# Side-chain substitutions in a minibinder against a Chloroflexota integrase

The target is an integrase from Chloroflexota, possibly a single domain of it.

Target sequence: MYIRWVVRRHKNAEIANTNFHDAYLVESYRDERGQPRQRTIAYLGNIRQIGDEFPTIERELFLLRADRILESLPDLTESDRQEAREALRRKVPPLTRDEVIRAFTANLTWYRQWLEQNGCPLNDDELLSIVRTTRSGLEPI

Starting binder sequence: QDKAKQMKKFLKIFVKVIKEYFKDEGGENSELAKAIIEAAEKAEDALENSDDPKEIFKAVLELITIFKQYQ

A model of the two together, with the target as the first chain:
């Protein structure tokens, strides 16, 4: 089994430099006459490429959704699922630790701004206390 | 309101990513991995069950603070 990628250009001109990558789980077999054939086992989803990159959050969403589909397919062995996951990850790499930190921090900053706009401001002293307490609890050895 | 749901959805995704990252390391680097997993479980619980957006923010801040200590 292998992953077949199909690339589609976005039709909307205002979203220039955007492509969609569709992932299909495909099985090779030979028909009754020994001719090589392929069949699509499942559609695993798509991911948007903007310029030369897959956006951070969209990489993780894609991998999560694809994994749910792979787990839902009863005829796959666990070896088949793992092979498919590895093939997906070669093109759509999982987030690095630094990417997770940056994405989390950005998203948390936007959530704080939303809270302030909606009457739920966070006290800076409370936030600093949490950070200091958390760091102190990890000091050690 | 739709912004708040989307922000919480992304926070849930990143909490899950952190849990998966430390899932297999729990035994040997156990104090750090345990602290990160505990903070991630607290953040997941807040994201799923809390009606207090300050509680959610504080739980996620604690998690990312721990995670940043060992980069």
């Amino acid at each position: 089994m292998y992953i077949r990628w199909v690339v589609r250009r976005h039709k909307n001109a205002e979203i220039a430099n955007t492509n969609f990558h569709d992932a299909y789980l495909v099985e090779s077999y030979r028909d009754e006459r020994g001719q090589p054939r392929q069949r699509t086992i499942a559609y695993l989803g798509n991911i948007r490429q903007i310029g030369d990159e897959f956006p951070t959050i969209e990489r993780e969403l894609f991998l999560l959704r694809a994994d749910r589909i792979l787990e839902s397919l009863p005829d796959l062995t666990e070896s088949d699922r793992q092979e498919a996951r590895e093939a997906l990850r070669r093109k759509v790499p999982p987030l690095t630790r630094d990417e997770v930190i940056r994405a989390f921090t950005a998203n948390l900053t936007w959530y704080r701004q939303w809270l302030e706009q909606n009457g739920c401001p966070l006290n800076d002293d409370e936030l600093l206390s949490i950070v200091r307490t958390t760091r102190s609890g990890l000091e050690p050895i | 309101q739709d912004k708040a749901k989307q922000m919480k959805k992304f926070l849930k995704i990143f909490v899950k990513v952190i849990k998966e990252y430390f899932k297999d390391e729990g035994g040997e680097n156990s104090e750090l991995a345990k602290a990160i997993i505990e903070a991630a479980e607290k953040a997941e619980d807040a994201l799923e069950n809390s009606d207090d957006p300050k509680e959610i923010f504080k739980a996620v801040l604690e998690l990312i603070t721990i995670f940043k200590q060992y980069q």

All structures here are computer models, and all effects on binding are predicted from them rather than measured.

## 1. Position 65

The first step puts isoleucine in place of the binder's Thr65, which touches target Val131 and Thr134. The substitution is predicted to impair binding, so the starting design remains the template, the best design so far. No reliable pose emerges; perhaps isoleucine is too bulky here.

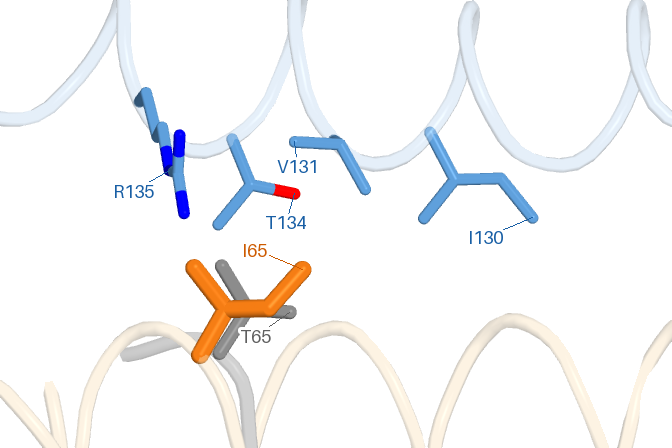
Isoleucine (orange) in place of Thr65 (gray), beside target Val131 and Thr134 (blue). Throughout, dashed lines are the polar contacts of just the one model drawn; the discussion ignores those that don't recur across predictions.

## 2. Positions 11 and 17

Phenylalanine goes in place of Leu11, which contacts target Phe104, Asn107 and Tyr111, and leucine in place of Val17, against target Glu60. The pair is expected to enhance affinity and enters the template. Both keep their partners, and Phe11 adds target Leu108, suggesting better filling of this hydrophobic patch, although either substitution could be responsible.

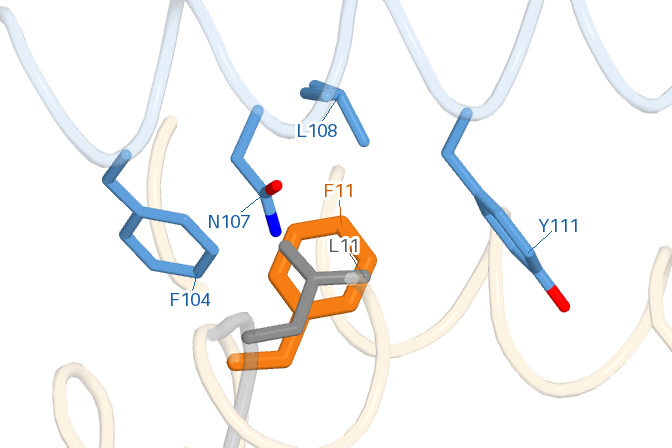
Phenylalanine in place of Leu11, among target Phe104, Leu108 and Tyr111.

## 3. Position 63

With methionine in place of Leu63, which rests on target Phe104, the design is far less likely to bind, by the model. Its placement becomes uncertain. A longer, flexible chain may support the target's ring less well than a branched one.

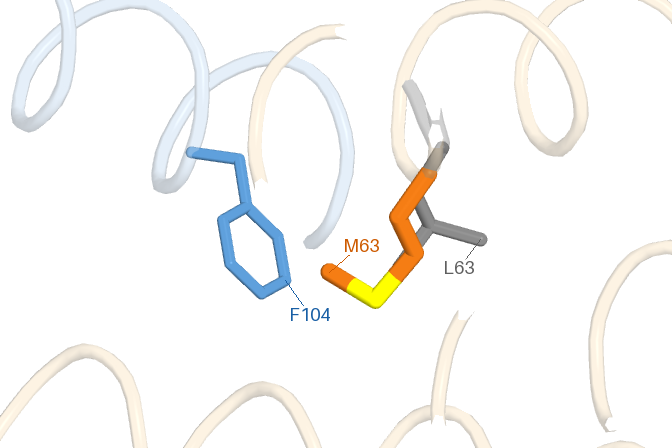
Methionine in place of Leu63, near target Phe104.

## 4. Positions 53 and 57

Asparagine stands in place of Pro53, which touches target Trp114 and Leu115, and valine in place of Phe57, nestled among target Leu108, Tyr111, Arg112, Leu115, Leu122 and Leu127. This is predicted to destabilize the complex greatly. No dependable pose results, plausibly because both substitutions remove nonpolar surface.

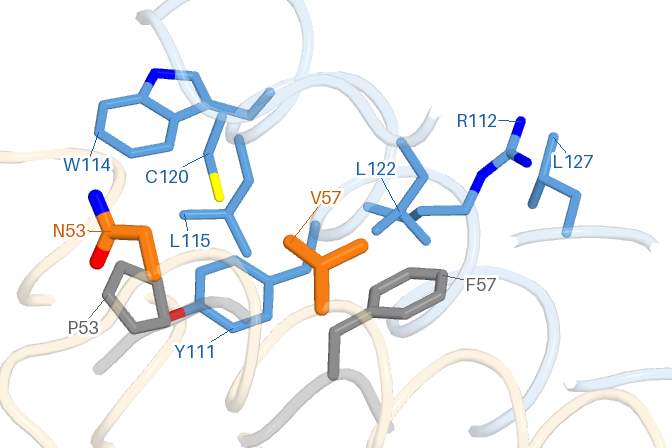
Valine in place of Phe57 and asparagine in place of Pro53, near target Tyr111 and Leu115.

## 5. Positions 10 and 66

Valine in place of Phe10, which meets target Ile57 and Asn107, accompanies serine in place of Ile66, against target Thr134. Together they are expected to hurt. The new contacts are uncertain, but either smaller side chain could leave a gap.

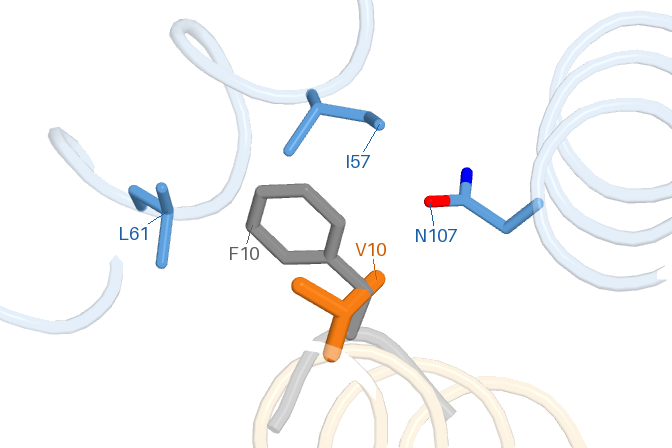
Valine in place of Phe10, near target Ile57 and Asn107.

## 6. Positions 17, 53, 61 and 71

Isoleucine goes in place of Leu17, Leu61 and Gln71, and lysine in place of Pro53. On the target, the old residues touch, respectively, Glu60, a hydrophobic patch around Ile130, Ile101, and Trp114 with Leu115. The set is predicted to impair binding severely. Without a trustworthy pose, the cause stays unclear.

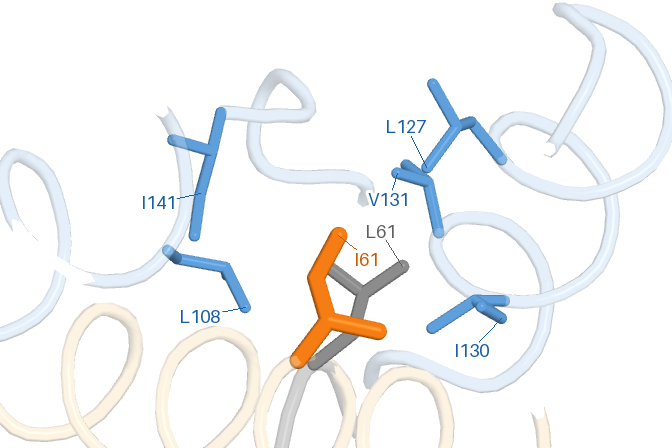
Isoleucine in place of Leu61, near target Leu108, Leu127 and Ile130.

## 7. Position 7

This step puts histidine in place of Met7, which contacts target Asn107, Trp110, Tyr111 and Trp114. It is predicted to improve binding and joins the template. His7 retains the Trp110 contact and a backbone hydrogen bond to Asn107. An added side-chain hydrogen bond to that asparagine may outweigh the lost aromatic contacts.

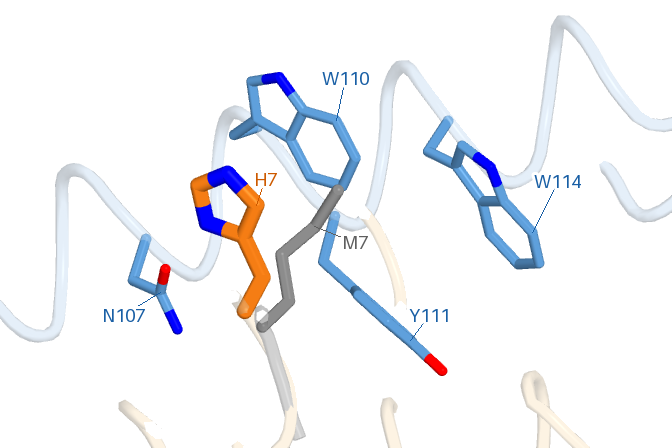
Histidine in place of Met7, beside target Asn107 and Trp110.

## 8. Positions 58 and 61

Leucine goes in place of Lys58, which forms a salt bridge with target Glu126, and valine in place of Leu61; both old residues touch target Ile130. The pair is expected to reduce affinity. Leu58 reaches target Leu122 and Val61 target Leu108, apparently too little to offset the lost bridge and thinner packing elsewhere.

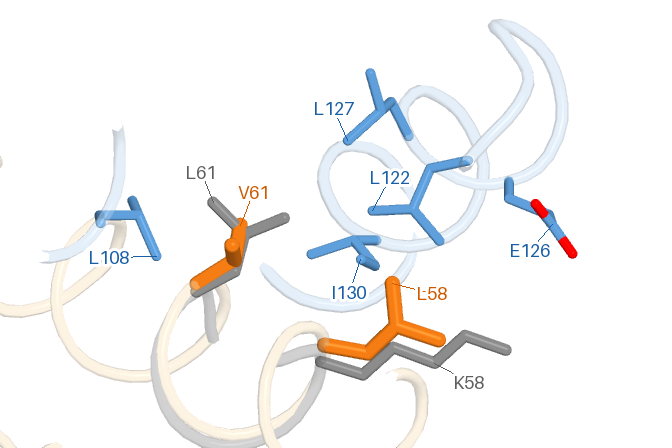
Leucine in place of Lys58 and valine in place of Leu61, near target Glu126 and Ile130.

## 9. Positions 7 and 62

Arginine in place of His7, the partner of target Asn107, comes with aspartate in place of Glu62, which grazes target Ile130 and Thr134. The variant is much less likely to bind, by the model. It cannot be placed reliably; losing histidine's hydrogen bond may contribute.

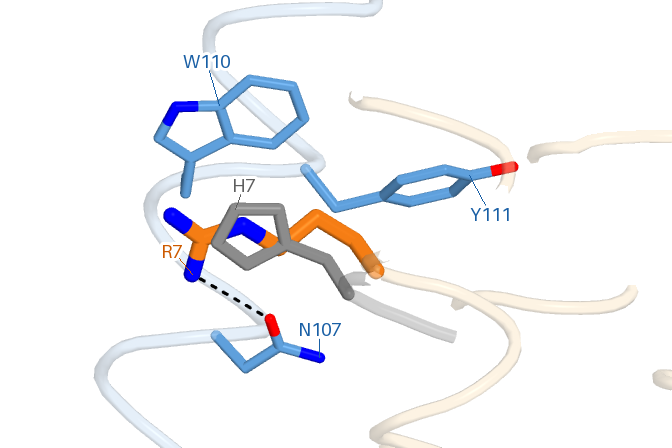
Arginine in place of His7, near target Asn107 and Trp110.

## 10. Positions 3, 21, 54 and 66

The binder receives glutamate in place of Lys3, aspartate in place of Tyr21, arginine in place of Lys54 and leucine in place of Ile66. Their former target partners include Trp110, Arg97, Glu126 and Leu138, respectively. The combination is predicted to stabilize the complex and becomes the template. Asp21 trades contacts with target Leu95 and Val100 for a salt bridge to Arg97, a plausible but unisolated cause; the others keep their partners.

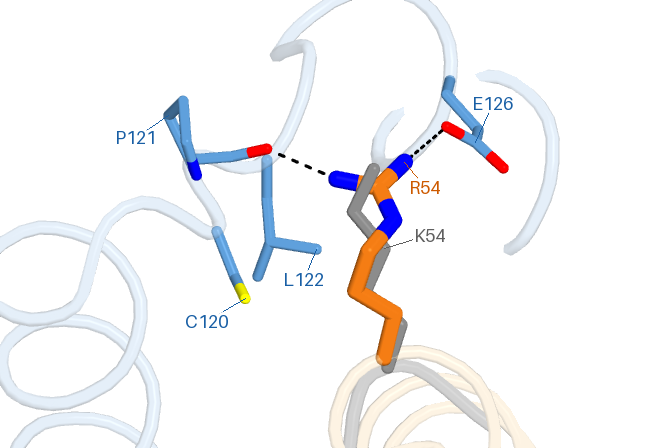
Arginine in place of Lys54, beside target Pro121 and Glu126.

## 11. Positions 3 and 69

Aspartate stands in place of Glu3, against target Trp110, and glutamate in place of Gln69, against target Arg135. Predicted binding is essentially unchanged, and the template stays. Glu69 gains a salt bridge to Arg135, whose benefit may be cancelled by the cost of shedding water.

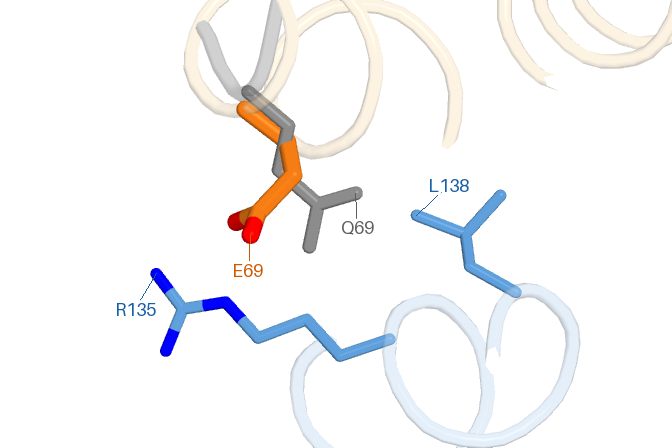
Glutamate in place of Gln69, beside target Arg135 and Leu138.

## 12. Positions 3, 53, 54 and 67

This step puts asparagine in place of Glu3, valine in place of Pro53, tyrosine in place of Arg54 and leucine in place of Phe67. The outgoing residues' target partners include Trp110, Trp114, Glu126 and Ile101, respectively. The set is expected to hurt. Val53 keeps only target Leu115, Leu67 finds no steady partner, and Tyr54 lacks arginine's polar bonds; any of these losses could matter.

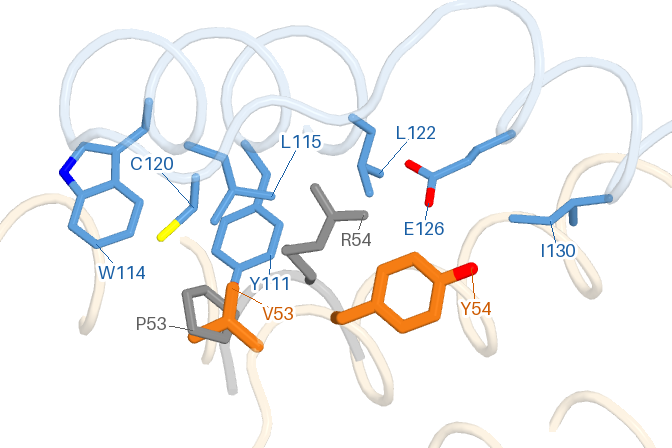
Tyrosine in place of Arg54 and valine in place of Pro53, near target Leu115 and Glu126.

## 13. Positions 31, 57, 63 and 70

Tyrosine goes in place of Glu31, methionine in place of Phe57, valine in place of Leu63 and lysine in place of Tyr70. On the target, the originals meet Ile141 (faintly), the Leu115 pocket, Phe104 and Arg97, respectively. Expected affinity is about the same, so the template stands. Met57 preserves much of the pocket packing and Val63 still touches Phe104, which may explain the tolerance.

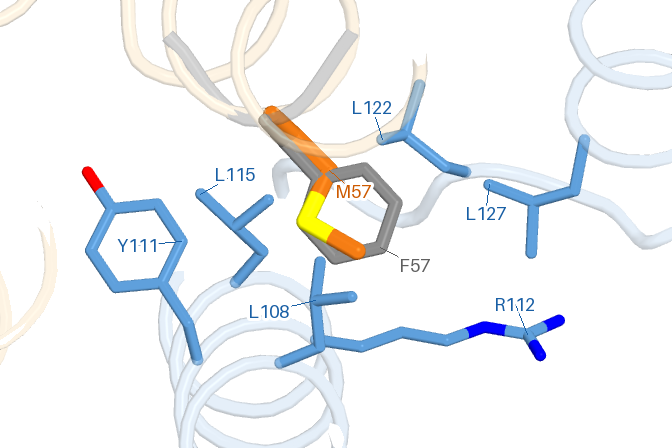
Methionine in place of Phe57, among target Leu108, Leu115 and Leu122.

## 14. Positions 67 and 69

Leucine in place of Phe67, which contacts target Arg97, Val100 and Ile101, is paired with alanine in place of Gln69, against target Arg135. Predicted to improve binding, they enter the template. Leu67 now meets target Ile101 and Phe104, while binder Val60 and Ile64 reach target Leu108. The helix may seat better, though step 12 suggests that leucine's value depends on context.

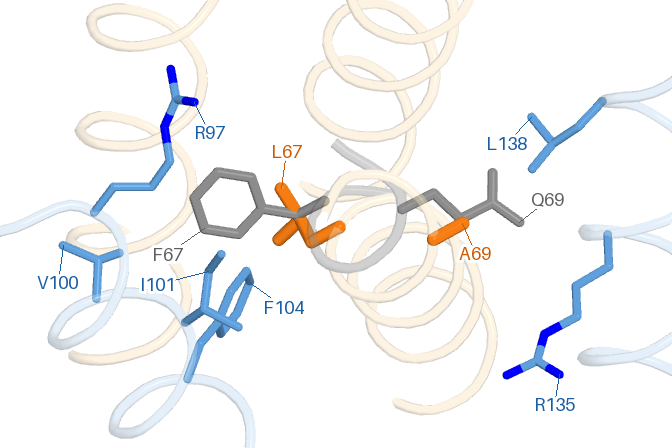
Leucine in place of Phe67 and alanine in place of Gln69, near target Ile101, Phe104 and Arg135.

## 15. Positions 7, 14, 54 and 57

The binder takes tryptophan in place of His7, tyrosine in place of Phe14, valine in place of Arg54 and methionine in place of Phe57. The first two originals touch target Asn107, the others target Leu122. This is expected to reduce affinity sharply. No convincing pose remains, though crowding around Asn107 is one possible cause.

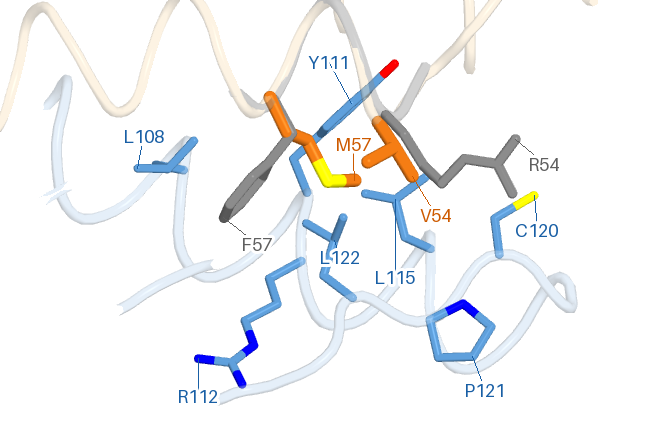
Methionine in place of Phe57 and valine in place of Arg54, overlaid on the template's pose near target Leu115 and Leu122.

## 16. Positions 17, 25, 54 and 62

Phenylalanine goes in place of Leu17, lysine in place of Glu25, methionine in place of Arg54 and aspartate in place of Glu62. Former target partners include Val100, Arg97, Leu122 and, marginally, Thr134, respectively. The set is predicted to destabilize the complex greatly. Phe17 and Met54 retain the earlier packing, but Lys25 replaces a salt bridge to Arg97 with a like charge, a likely contributor.

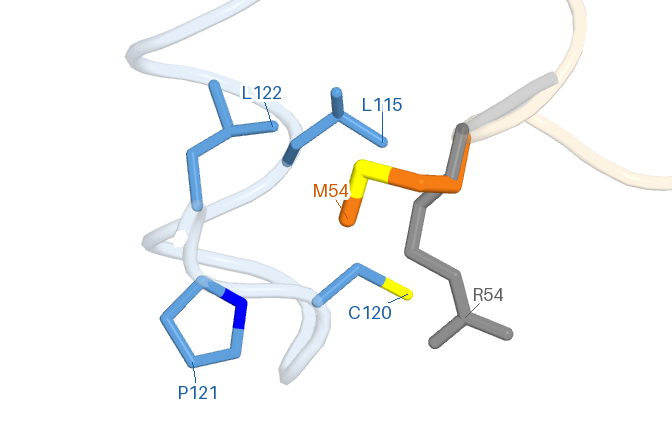
Methionine in place of Arg54, beside target Cys120 and Leu122.

## 17. Positions 4, 7, 14 and 70

This step puts tryptophan in place of Ala4, valine in place of His7, aspartate in place of Phe14 and glutamine in place of Tyr70. The originals' target contacts include Trp114, Asn107, Phe104 and, lightly, Arg97, respectively. The variant is far less likely to bind, by the model. Val7 loses the backbone hydrogen bond, and Asp14 brings negative charge onto a hydrophobic patch near target Glu60, which is probably costly.

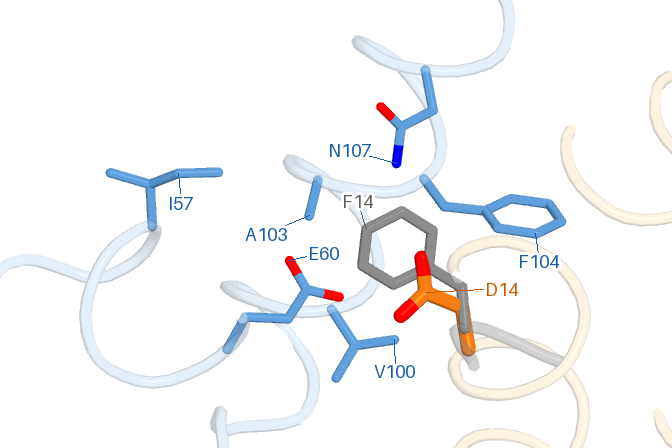
Aspartate in place of Phe14, near target Glu60, Val100 and Phe104.

## The resulting design

The best design is the template from step 14, which carries the substitutions of steps 2, 7, 10 and 14 and is predicted to bind far better than the start.

Final binder sequence: QDEAKQHKKFFKIFVKLIKEDFKDEGGENSELAKAIIEAAEKAEDALENSDDPREIFKAVLELITLLKAYQ

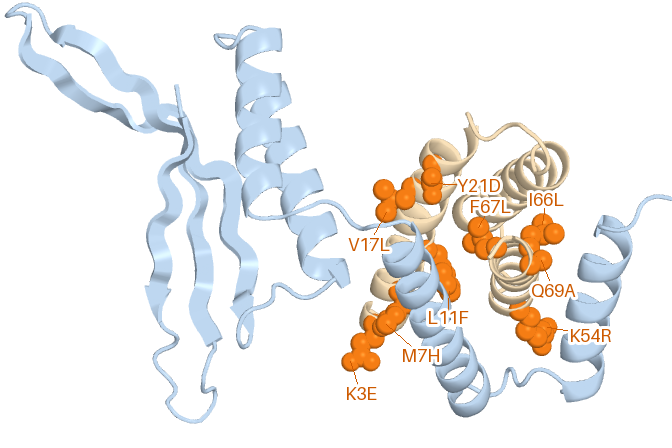
The final complex, with the target pale blue, the binder pale orange and substituted side chains as orange spheres.

The predictions favor a hydrophobic face, built from the binder's first and third helices, over target Phe104, Leu108, Tyr111 and Leu115. On the binder, it uses aromatic rings at 10, 11, 14 and 57 (where methionine can be tolerated), proline at 53, and branched aliphatic chains at 60, 61, 63, 64 and 67. Around it, they favor histidine at 7 against target Asn107, acids at 21 and 25 facing target Arg97, and lysine at 58 facing target Glu126.

Single substitutions argue against methionine at 63 and isoleucine at 65. Less directly, combined substitutions argue against shrinking the core's rings to valine, placing an acid at 14, or giving up the salt bridges at 25 and 58.